The target is a helicase from Gallibacterium. The site considered here combines a helical stretch, neighbouring strands and several loops, with hydrophobic side chains set among many acidic ones. The binder is an antibody Fv of 226 residues.

Target sequence: MFWSDEEDVISHQYAYFSIKGVQYIIDFSSDPDLIANFTELDSRICEIVAGHHSYTVKFAVREYYEDHHNNKYLFDAPEDHNFGRKDIQQLKEFLEKFLYEHFKQYQVECYCFIAERDSLNRMYRKMCKRRHLLLADFEPIYGLGNEQNCFIIKTPLYKER

Starting design: VH: QVQLVQSGAEVKKPGSSVKVSCKASGGTYRYQPIHWVRQAPGQGLEWIGRIFIGYGKANYNQKFKGRATITADKSTSTAYMELSSLRSEDTAVYYCARTDFFTASTLYYWGQGTLVTVSS VL: QIQLTQSPSSLSASVGDRVTITCSASSSRRYKYWYQQKPGKAPKAWIYYTSKLESGVPSRFSGSGSGTDYTLTISSLQPEDFATYYCQQTYGGLFTFGGGTKVEIK

In silico complex, binder last:
């Protein structure tokens, strides 16, 4: 279930989830200026997303997101937490489930991500290679951007040209 | 903590050029643009342009195309704005600024400003 | 090119007054962003996505609007609210600021 800001200009949806007592937010935005920032990072991104219904996707620890609107702690691991393999697997499952549920509801053709840290980049690449069954028909494209940390997921609604 | 630290004030003659620097530190700066905004004394804010430091691509307000050059040094995390053919009307405080990660449009972090005075 | 027209350019008001500042865009369907600026200081982000208050902004501030016409309202003006307010928008990576509205003590 997504919370939505009912703005008349830009569609914006978010959801919360918890792992081991840490609350996260996942945020989906159709803001065309956020998409434009991705296309400025790599011209191949422009070729892929141009003319397609596209969303940016970001997640963070909810407290870091809500307190500051700043980048200092946004993608940091939660403090004082001992996340193990099971917790990371649960995180991956939440991210993939929310992506699929958002796709079903909003009929999106492209999702765009950026990994702000090397560890997130490695996690996202592994997720692209070993996708949840729900995302079997989705096509991930990775290695985009100057630092090869930008990702696009084409959904089954994407029309090739 | 995100910080934007600018170079010091400058006094320039008409017809010359000025280059203002903005060093970014703290937070995630490589994937969000650095913006340049100026404010003449007693006047409003005027956007000059932006640069993605990691990509090196700049976008400009059309008013400044041909006079402004925005560049970056990725190794020092520093953006530069150079304005040529200076006139007295270019006297202003020049700010660098950046967005937060979740919006493309809110300039959340601002440098301290650099006063550029153009006089003969 | 998008143009933003703020009105009034200045106003004088007393503590406790309701103040409304308008921002009209030459084109529609973009969020508006508002900044507060005090003399000698850089602007501060104040309102984002037309109506959302930045952290630390008092609840007496509100933003609204749609289409081409947007407002910033202060329900009961306080001494610390005397400042200049700017609206701003982004379109295709290009930023546009309104001309500003200076709110002065009467």

All structures and binding changes described here are computational predictions, not experimental observations. Binder residues carry the prefix H: for the heavy chain or L: for the light chain, and target residues have no prefix. Numbering runs sequentially along each chain and follows no antibody scheme.

In the starting design, CDR-H3 places H:F101 and H:F102 against K58 and nearby hydrophobic residues. CDR-H2 meets the helical residues N37, E40 and L41, CDR-H1 reaches E116 and E147, and the light chain lies against D5, E7, I10, P32 and D33. Each mutant is built from and compared with the reference, the best design so far, which at first is the starting design.

## Mutant 1: H:T28R and H:Y55R

Together, H:T28R and H:Y55R are predicted to be deleterious. In the reference, H:T28 of CDR-H1 rests on E116, and H:Y55 of CDR-H2 lies against E40, L41 and N146. Arginines might seem suited to these acidic neighbours, but the mutant cannot be placed reliably on the target. Losing the tyrosine's packing may matter, although neither substitution can be blamed separately. Both are discarded.

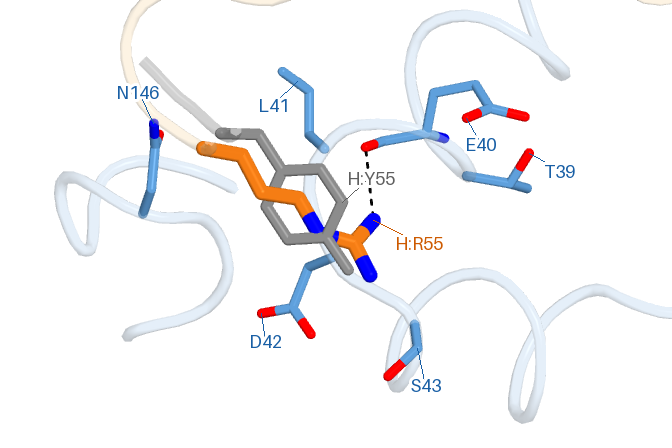
H:Y55R near E40, L41 and N146, with the old side chain in gray, the new one in orange and target residues in blue. Only one of the repeated predictions is pictured each time, with dashes for its possible hydrogen bonds; the discussion ignores those that don't recur across predictions.

## Mutant 2: H:D100H

H:D100H, in CDR-H3, is predicted to be neutral. The aspartate has no stable target contact, and the histidine only grazes H68. Elsewhere, H:Y29 gains packing against L74, while contacts from H:T28 to E116, H:G54 to N146 and H:Y108 to H69 disappear. The reference is unchanged.

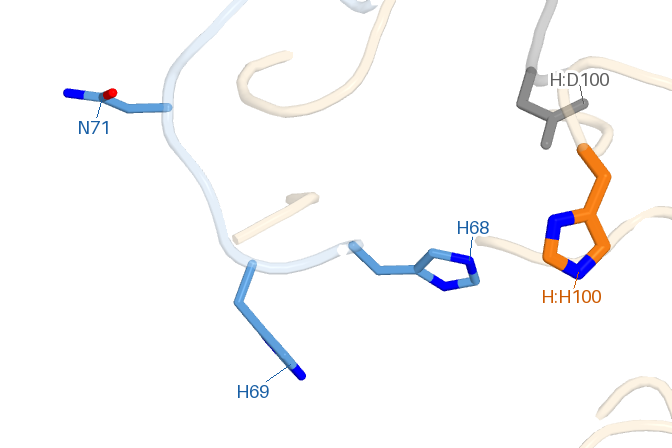
H:D100H with target residues H68, H69 and N71.

## Mutant 3: H:S105I

With H:S105I in CDR-H3, predicted affinity decreases. The serine makes only a glancing contact with D33, and the isoleucine mutant yields no dependable model of the complex. The loop in its present form may not accommodate a larger, branched side chain, but there are no contacts to confirm this. Serine stays.

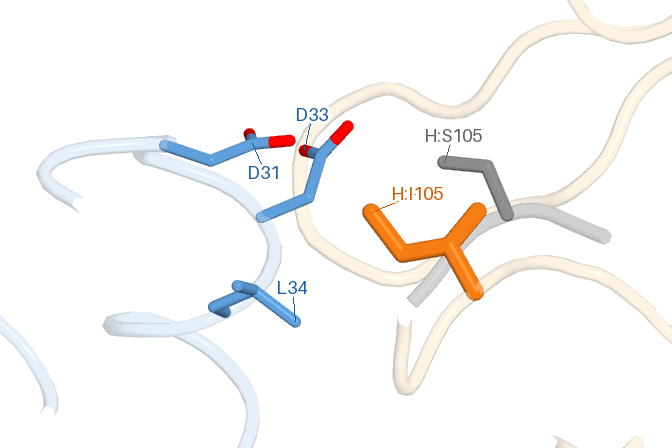
H:S105I beside D31, D33 and L34.

## Mutant 4: H:F101D

The CDR-H3 mutant H:F101D is predicted to bind more tightly. Phenylalanine packs against K58, F75, I114 and E116, and its backbone hydrogen-bonds to K58. Aspartate keeps only the backbone bond and the F75 contact, and H:T28 loses its contact with E116.

These losses do not explain the gain. A negative charge near K58 may be favourable, although no salt bridge appears in this model. The mutant becomes the reference.

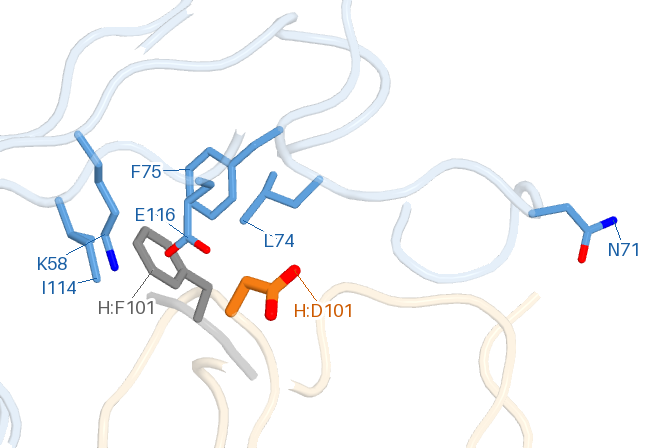
H:F101D among K58, F75, I114 and E116.

## Mutant 5: H:K57N and L:Y31S

Predicted affinity increases when H:K57N is combined with L:Y31S. In CDR-H2, the lysine's packing and salt bridge with E40 give way to a hydrogen bond from asparagine to the E40 backbone. In CDR-L1, the tyrosine touches I10 and D31 and bonds to the I10 backbone, whereas serine hydrogen-bonds to D8.

L:R30 also gains packing against D33, and L:Y49 against E7 and I10. Smaller side chains may let neighbouring residues settle closer, but the two contributions cannot be separated. Both substitutions are carried forward.

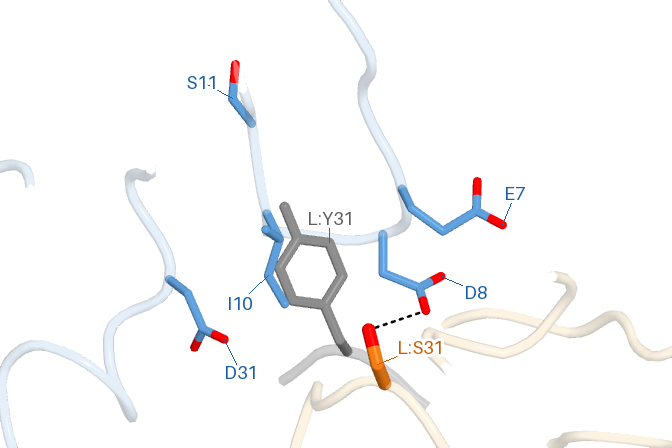
L:Y31S with E7, D8, I10 and D31.

## Mutant 6: H:D100H and H:A104T

The CDR-H3 pair H:D100H and H:A104T is predicted to be beneficial. Histidine now packs against L74, where aspartate had no steady partner. At H:104, alanine's contacts with D33 and L34 are exchanged for a threonine hydrogen bond to K58.

Neighbouring contacts change too. H:D101 trades its backbone bond to K58 for a salt bridge, while coming close to the like charge of E116. H:F102 leaves Y65 and gains a backbone hydrogen bond to N37, and L:Y49 loses contact with E7. The earlier neutral result for H:D100H suggests that the threonine or the combination matters, but that test used a different reference. Both substitutions are kept.

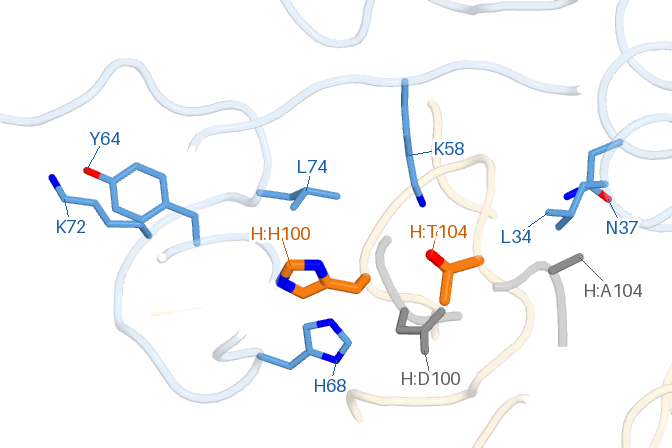
H:A104T and H:D100H with L34, N37, K58, H68 and L74.

## Mutant 7: H:T103F and H:Y108A

A mutant carrying H:T103F and H:Y108A, both in CDR-H3, is predicted to bind more weakly. H:T103 packs against F38 and T56 and hydrogen-bonds to K58 through both backbone and side chain. Phenylalanine extends the packing to K58, F75 and I114 but makes neither bond. Alanine at H:108 gives up the tyrosine's contact with H68, while H:Y29 gains one with E116. Either loss could outweigh the added packing, and neither substitution is retained.

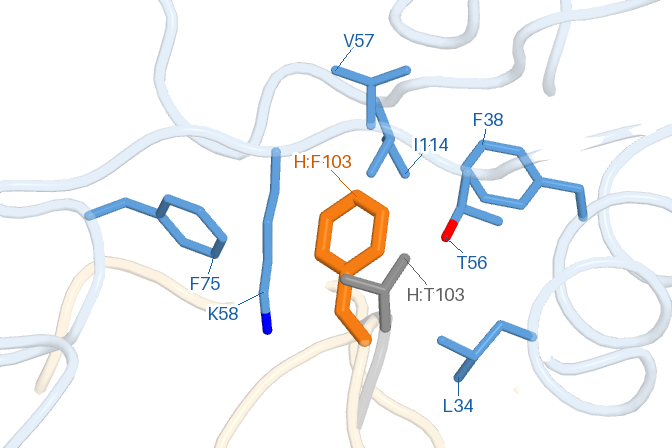
H:T103F among F38, T56, K58, F75 and I114.

## Mutant 8: L:E54Y

L:E54Y, in CDR-L2, is predicted to be strongly deleterious. The glutamate hydrogen-bonds to H68, and with tyrosine the position of the antibody becomes uncertain. A bulky neutral ring may be a poor replacement for a carboxylate beside this histidine, though that remains an inference. The reference keeps glutamate.

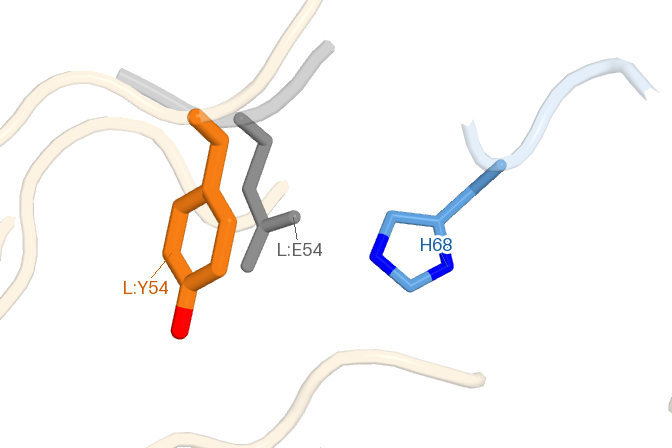
L:E54Y next to target residue H68.

## Mutant 9: L:Y91F

Predicted affinity is essentially unchanged by L:Y91F in CDR-L3. Both residues hydrogen-bond to D33 through their backbone, which probably explains why the hydroxyl is dispensable. Elsewhere, H:R30 gains a salt bridge to E147 and H:F52 loses contact with L41. The substitution is not adopted.

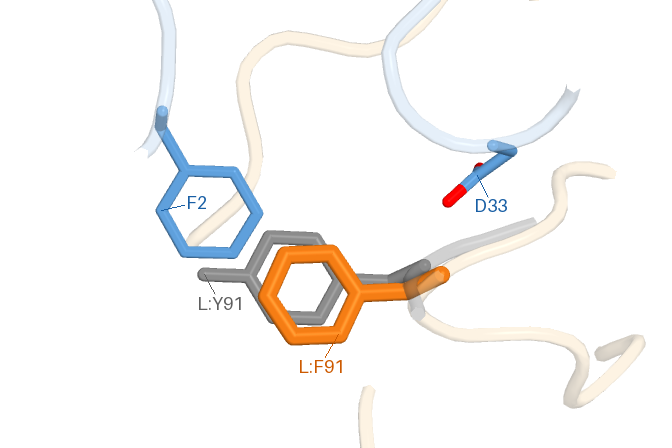
L:Y91F with F2 and D33.

## Mutant 10: L:S31R

In CDR-L1, L:S31R is predicted to be neutral. Serine hydrogen-bonds to E7 in the current reference, while arginine forms a salt bridge with E7 and leans on I10. H:Y108 and L:Y48 also gain contacts with H68. The cost of ordering and desolvating a long, charged side chain may offset these additions. Serine remains.

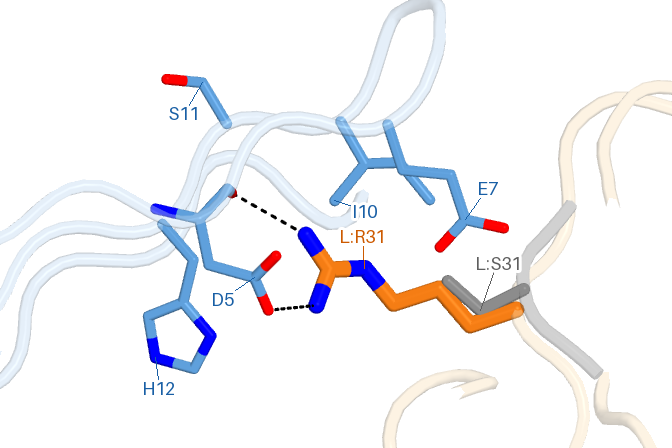
L:S31R near D5, E7, I10 and H12.

## Mutant 11: H:F52Y

With H:F52Y in CDR-H2, predicted affinity decreases sharply. The phenylalanine sits against N37, E40 and L41 on the helical stretch, and no trustworthy bound arrangement emerges for tyrosine. The added hydroxyl may lack either room or a hydrogen-bonding partner. Phenylalanine is retained.

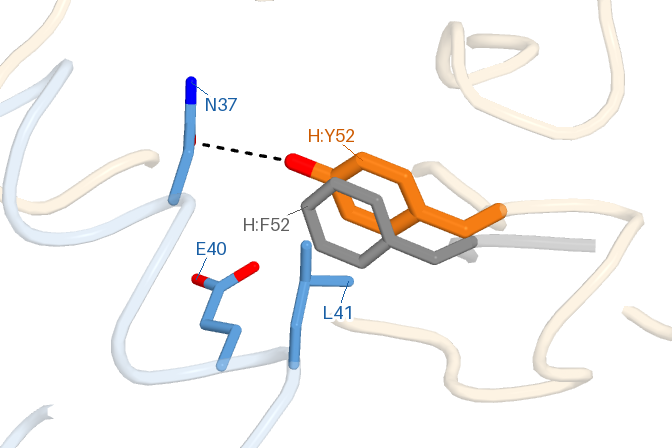
H:F52Y beside N37, E40 and L41.

## Mutant 12: H:N59I

H:N59I, in CDR-H2, is predicted to be deleterious. Asparagine hydrogen-bonds to E40, which isoleucine scarcely reaches. H:R50 exchanges its bond to N37 for a salt bridge with E40, H:F52 loses L41, and H:Y108 and H:Y109 gain hydrogen bonds to H68. A nonpolar side chain probably leaves E40 needing another partner and so disturbs the local network. The reference stands.

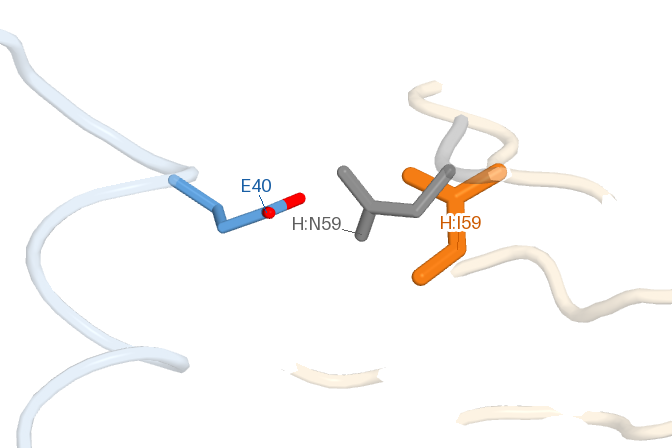
H:N59I next to E40.

## Mutant 13: H:S105I

On the current reference, H:S105I is predicted to be beneficial. Serine only brushes D31 and L34, whereas isoleucine packs against L34, a natural hydrophobic match. H:Y108 gains a hydrogen bond to H68, and H:Q32 loses one to E116.

The same substitution is predicted to be deleterious in mutant 3. Five substitutions have since accumulated, three in CDR-H3, and H:104 no longer packs against L34. These changes may have made room for isoleucine, which shows why a substitution can be worth retesting once its neighbours change. This mutant becomes the reference.

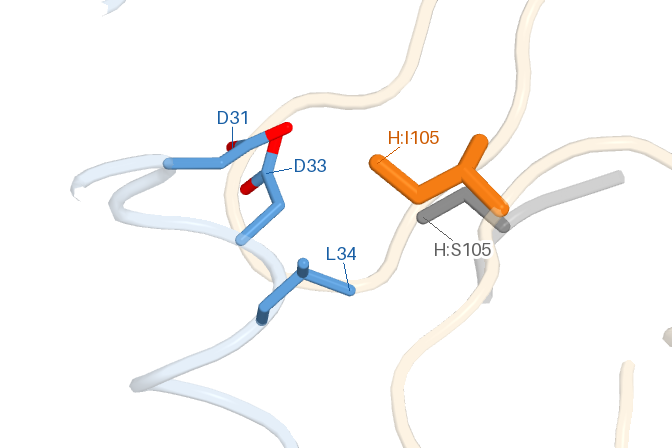
H:S105I with D31, D33 and L34.

## Mutant 14: H:T103Q

The CDR-H3 mutant H:T103Q is predicted to bind about as tightly as the reference. Glutamine preserves the F38 contact and the backbone bond to K58. It loses threonine's packing against L34 and T56 and its side-chain bond to K58, but packs against K58 and I114 and bonds to the V57 backbone. One set of contacts appears to compensate for the other. Threonine stays.

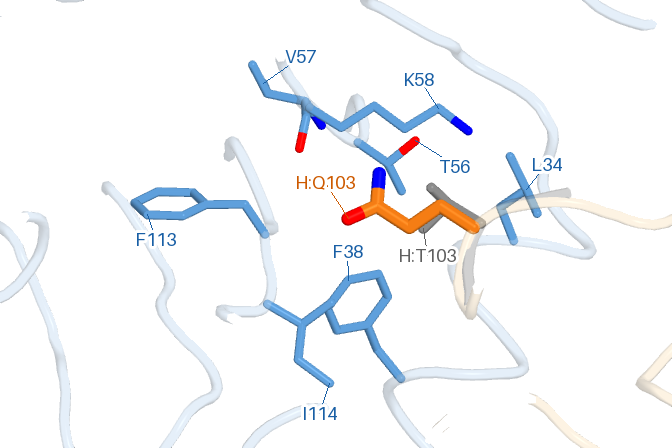
H:T103Q among F38, T56, V57, K58 and I114.

## Mutant 15: H:D101T

H:D101T causes a large decrease in predicted affinity. Threonine still touches L74 and F75, but the packing and salt bridge with K58 vanish, as does the bond from H:T104 to K58. Removing the negative charge near E116 apparently cannot make up for this, which suggests that aspartate helps organize CDR-H3 around the lysine. The substitution is rejected.

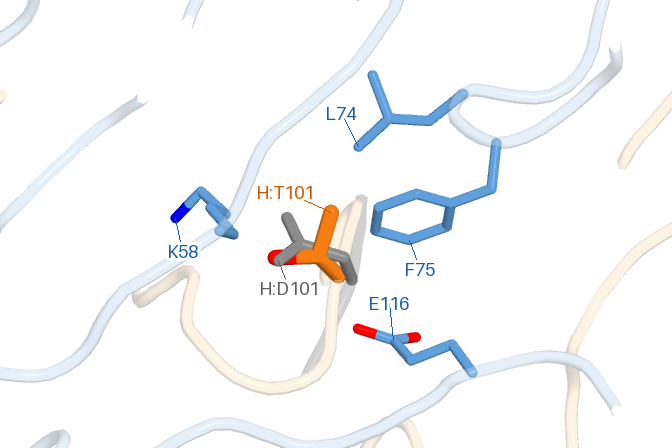
H:D101T with K58, L74, F75 and E116.

## Mutant 16: L:G93T

Predicted affinity increases with L:G93T in CDR-L3. Glycine makes marginal contact with D33, whereas threonine supplies a side chain that packs against E40. Farther away, H:V2 gains contact with N70, and the backbones of H:T28 and H:H100 hydrogen-bond to N71. The benefit may therefore reflect both local packing and a closer fit of the heavy chain against this target loop. The substitution joins the reference.

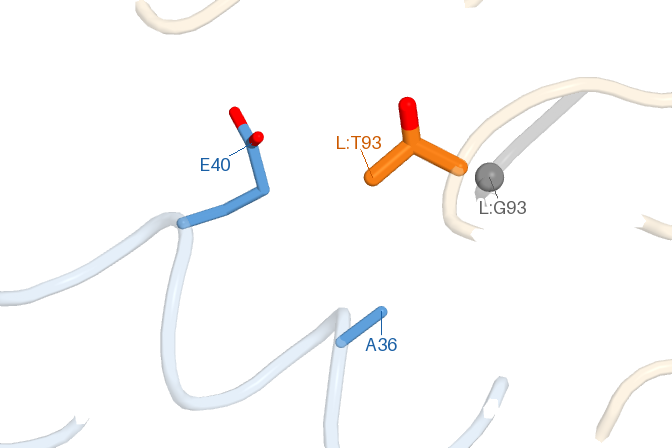
L:G93T near A36 and E40.

## Mutant 17: H:D101W

With H:D101W, the antibody is predicted to bind much more weakly. Tryptophan packs against K58, Y65 and L74 but loses aspartate's salt bridge to K58 and its F75 contact. The antibody shifts on the target, and the newly acquired contacts with N70 and N71 disappear. Lost charge and added bulk probably both contribute. Aspartate is kept.

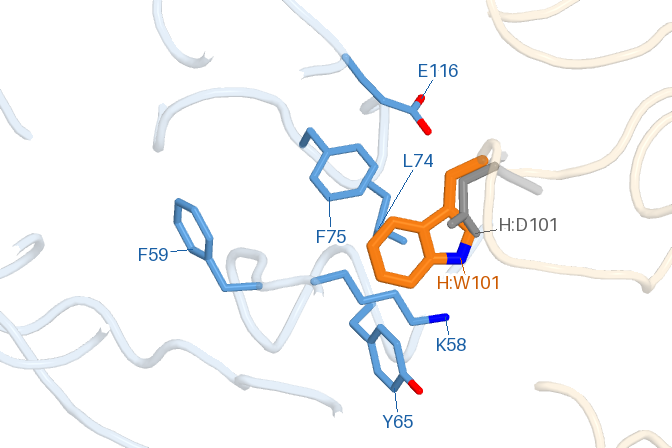
H:D101W among K58, Y65, L74, F75 and E116.

## The final design and the target's preferences

The best design overall is mutant 16, which is predicted to bind far more tightly than the starting design. It carries H:K57N, H:D100H, H:F101D, H:A104T, H:S105I, L:Y31S and L:G93T.

Final design: VH: QVQLVQSGAEVKKPGSSVKVSCKASGGTYRYQPIHWVRQAPGQGLEWIGRIFIGYGNANYNQKFKGRATITADKSTSTAYMELSSLRSEDTAVYYCARTHDFTTITLYYWGQGTLVTVSS VL: QIQLTQSPSSLSASVGDRVTITCSASSSRRSKYWYQQKPGKAPKAWIYYTSKLESGVPSRFSGSGSGTDYTLTISSLQPEDFATYYCQQTYGTLFTFGGGTKVEIK

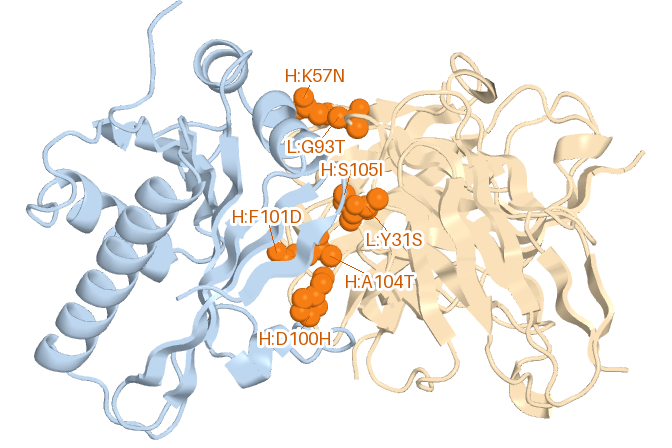
The whole final complex, with the target in pale blue, the binder in pale orange and side chains that differ from the start as orange spheres.

The predictions favour a CDR-H3 that surrounds K58 with polar partners. Aspartate at H:101 is preferred to phenylalanine, threonine or tryptophan. H:103 accepts threonine or glutamine, and H:T104 adds a further hydrogen bond. Hydrophobic packing flanks this centre, with H:F102 against F38, L41 and I114, and H:I105 against L34, although isoleucine is favoured only in the remodelled design.

Along the helical stretch, the models favour phenylalanine at H:52, a hydrogen-bonding asparagine at H:59 and threonine over glycine at L:93. L:E54 and H:Y108 engage H68. The basic residues H:R30, H:K74, L:R30 and L:K52 pair with target acids, though their contributions are untested. There is more freedom at L:31, which takes serine or arginine, and at L:91, which takes tyrosine or phenylalanine.

The predictions argue against removing the charge at H:101, adding a hydroxyl at H:52, putting tyrosine at L:54 or replacing H:N59 with isoleucine. Around K58 in particular, they favour well-placed charges and hydrogen bonds over added aromatic bulk.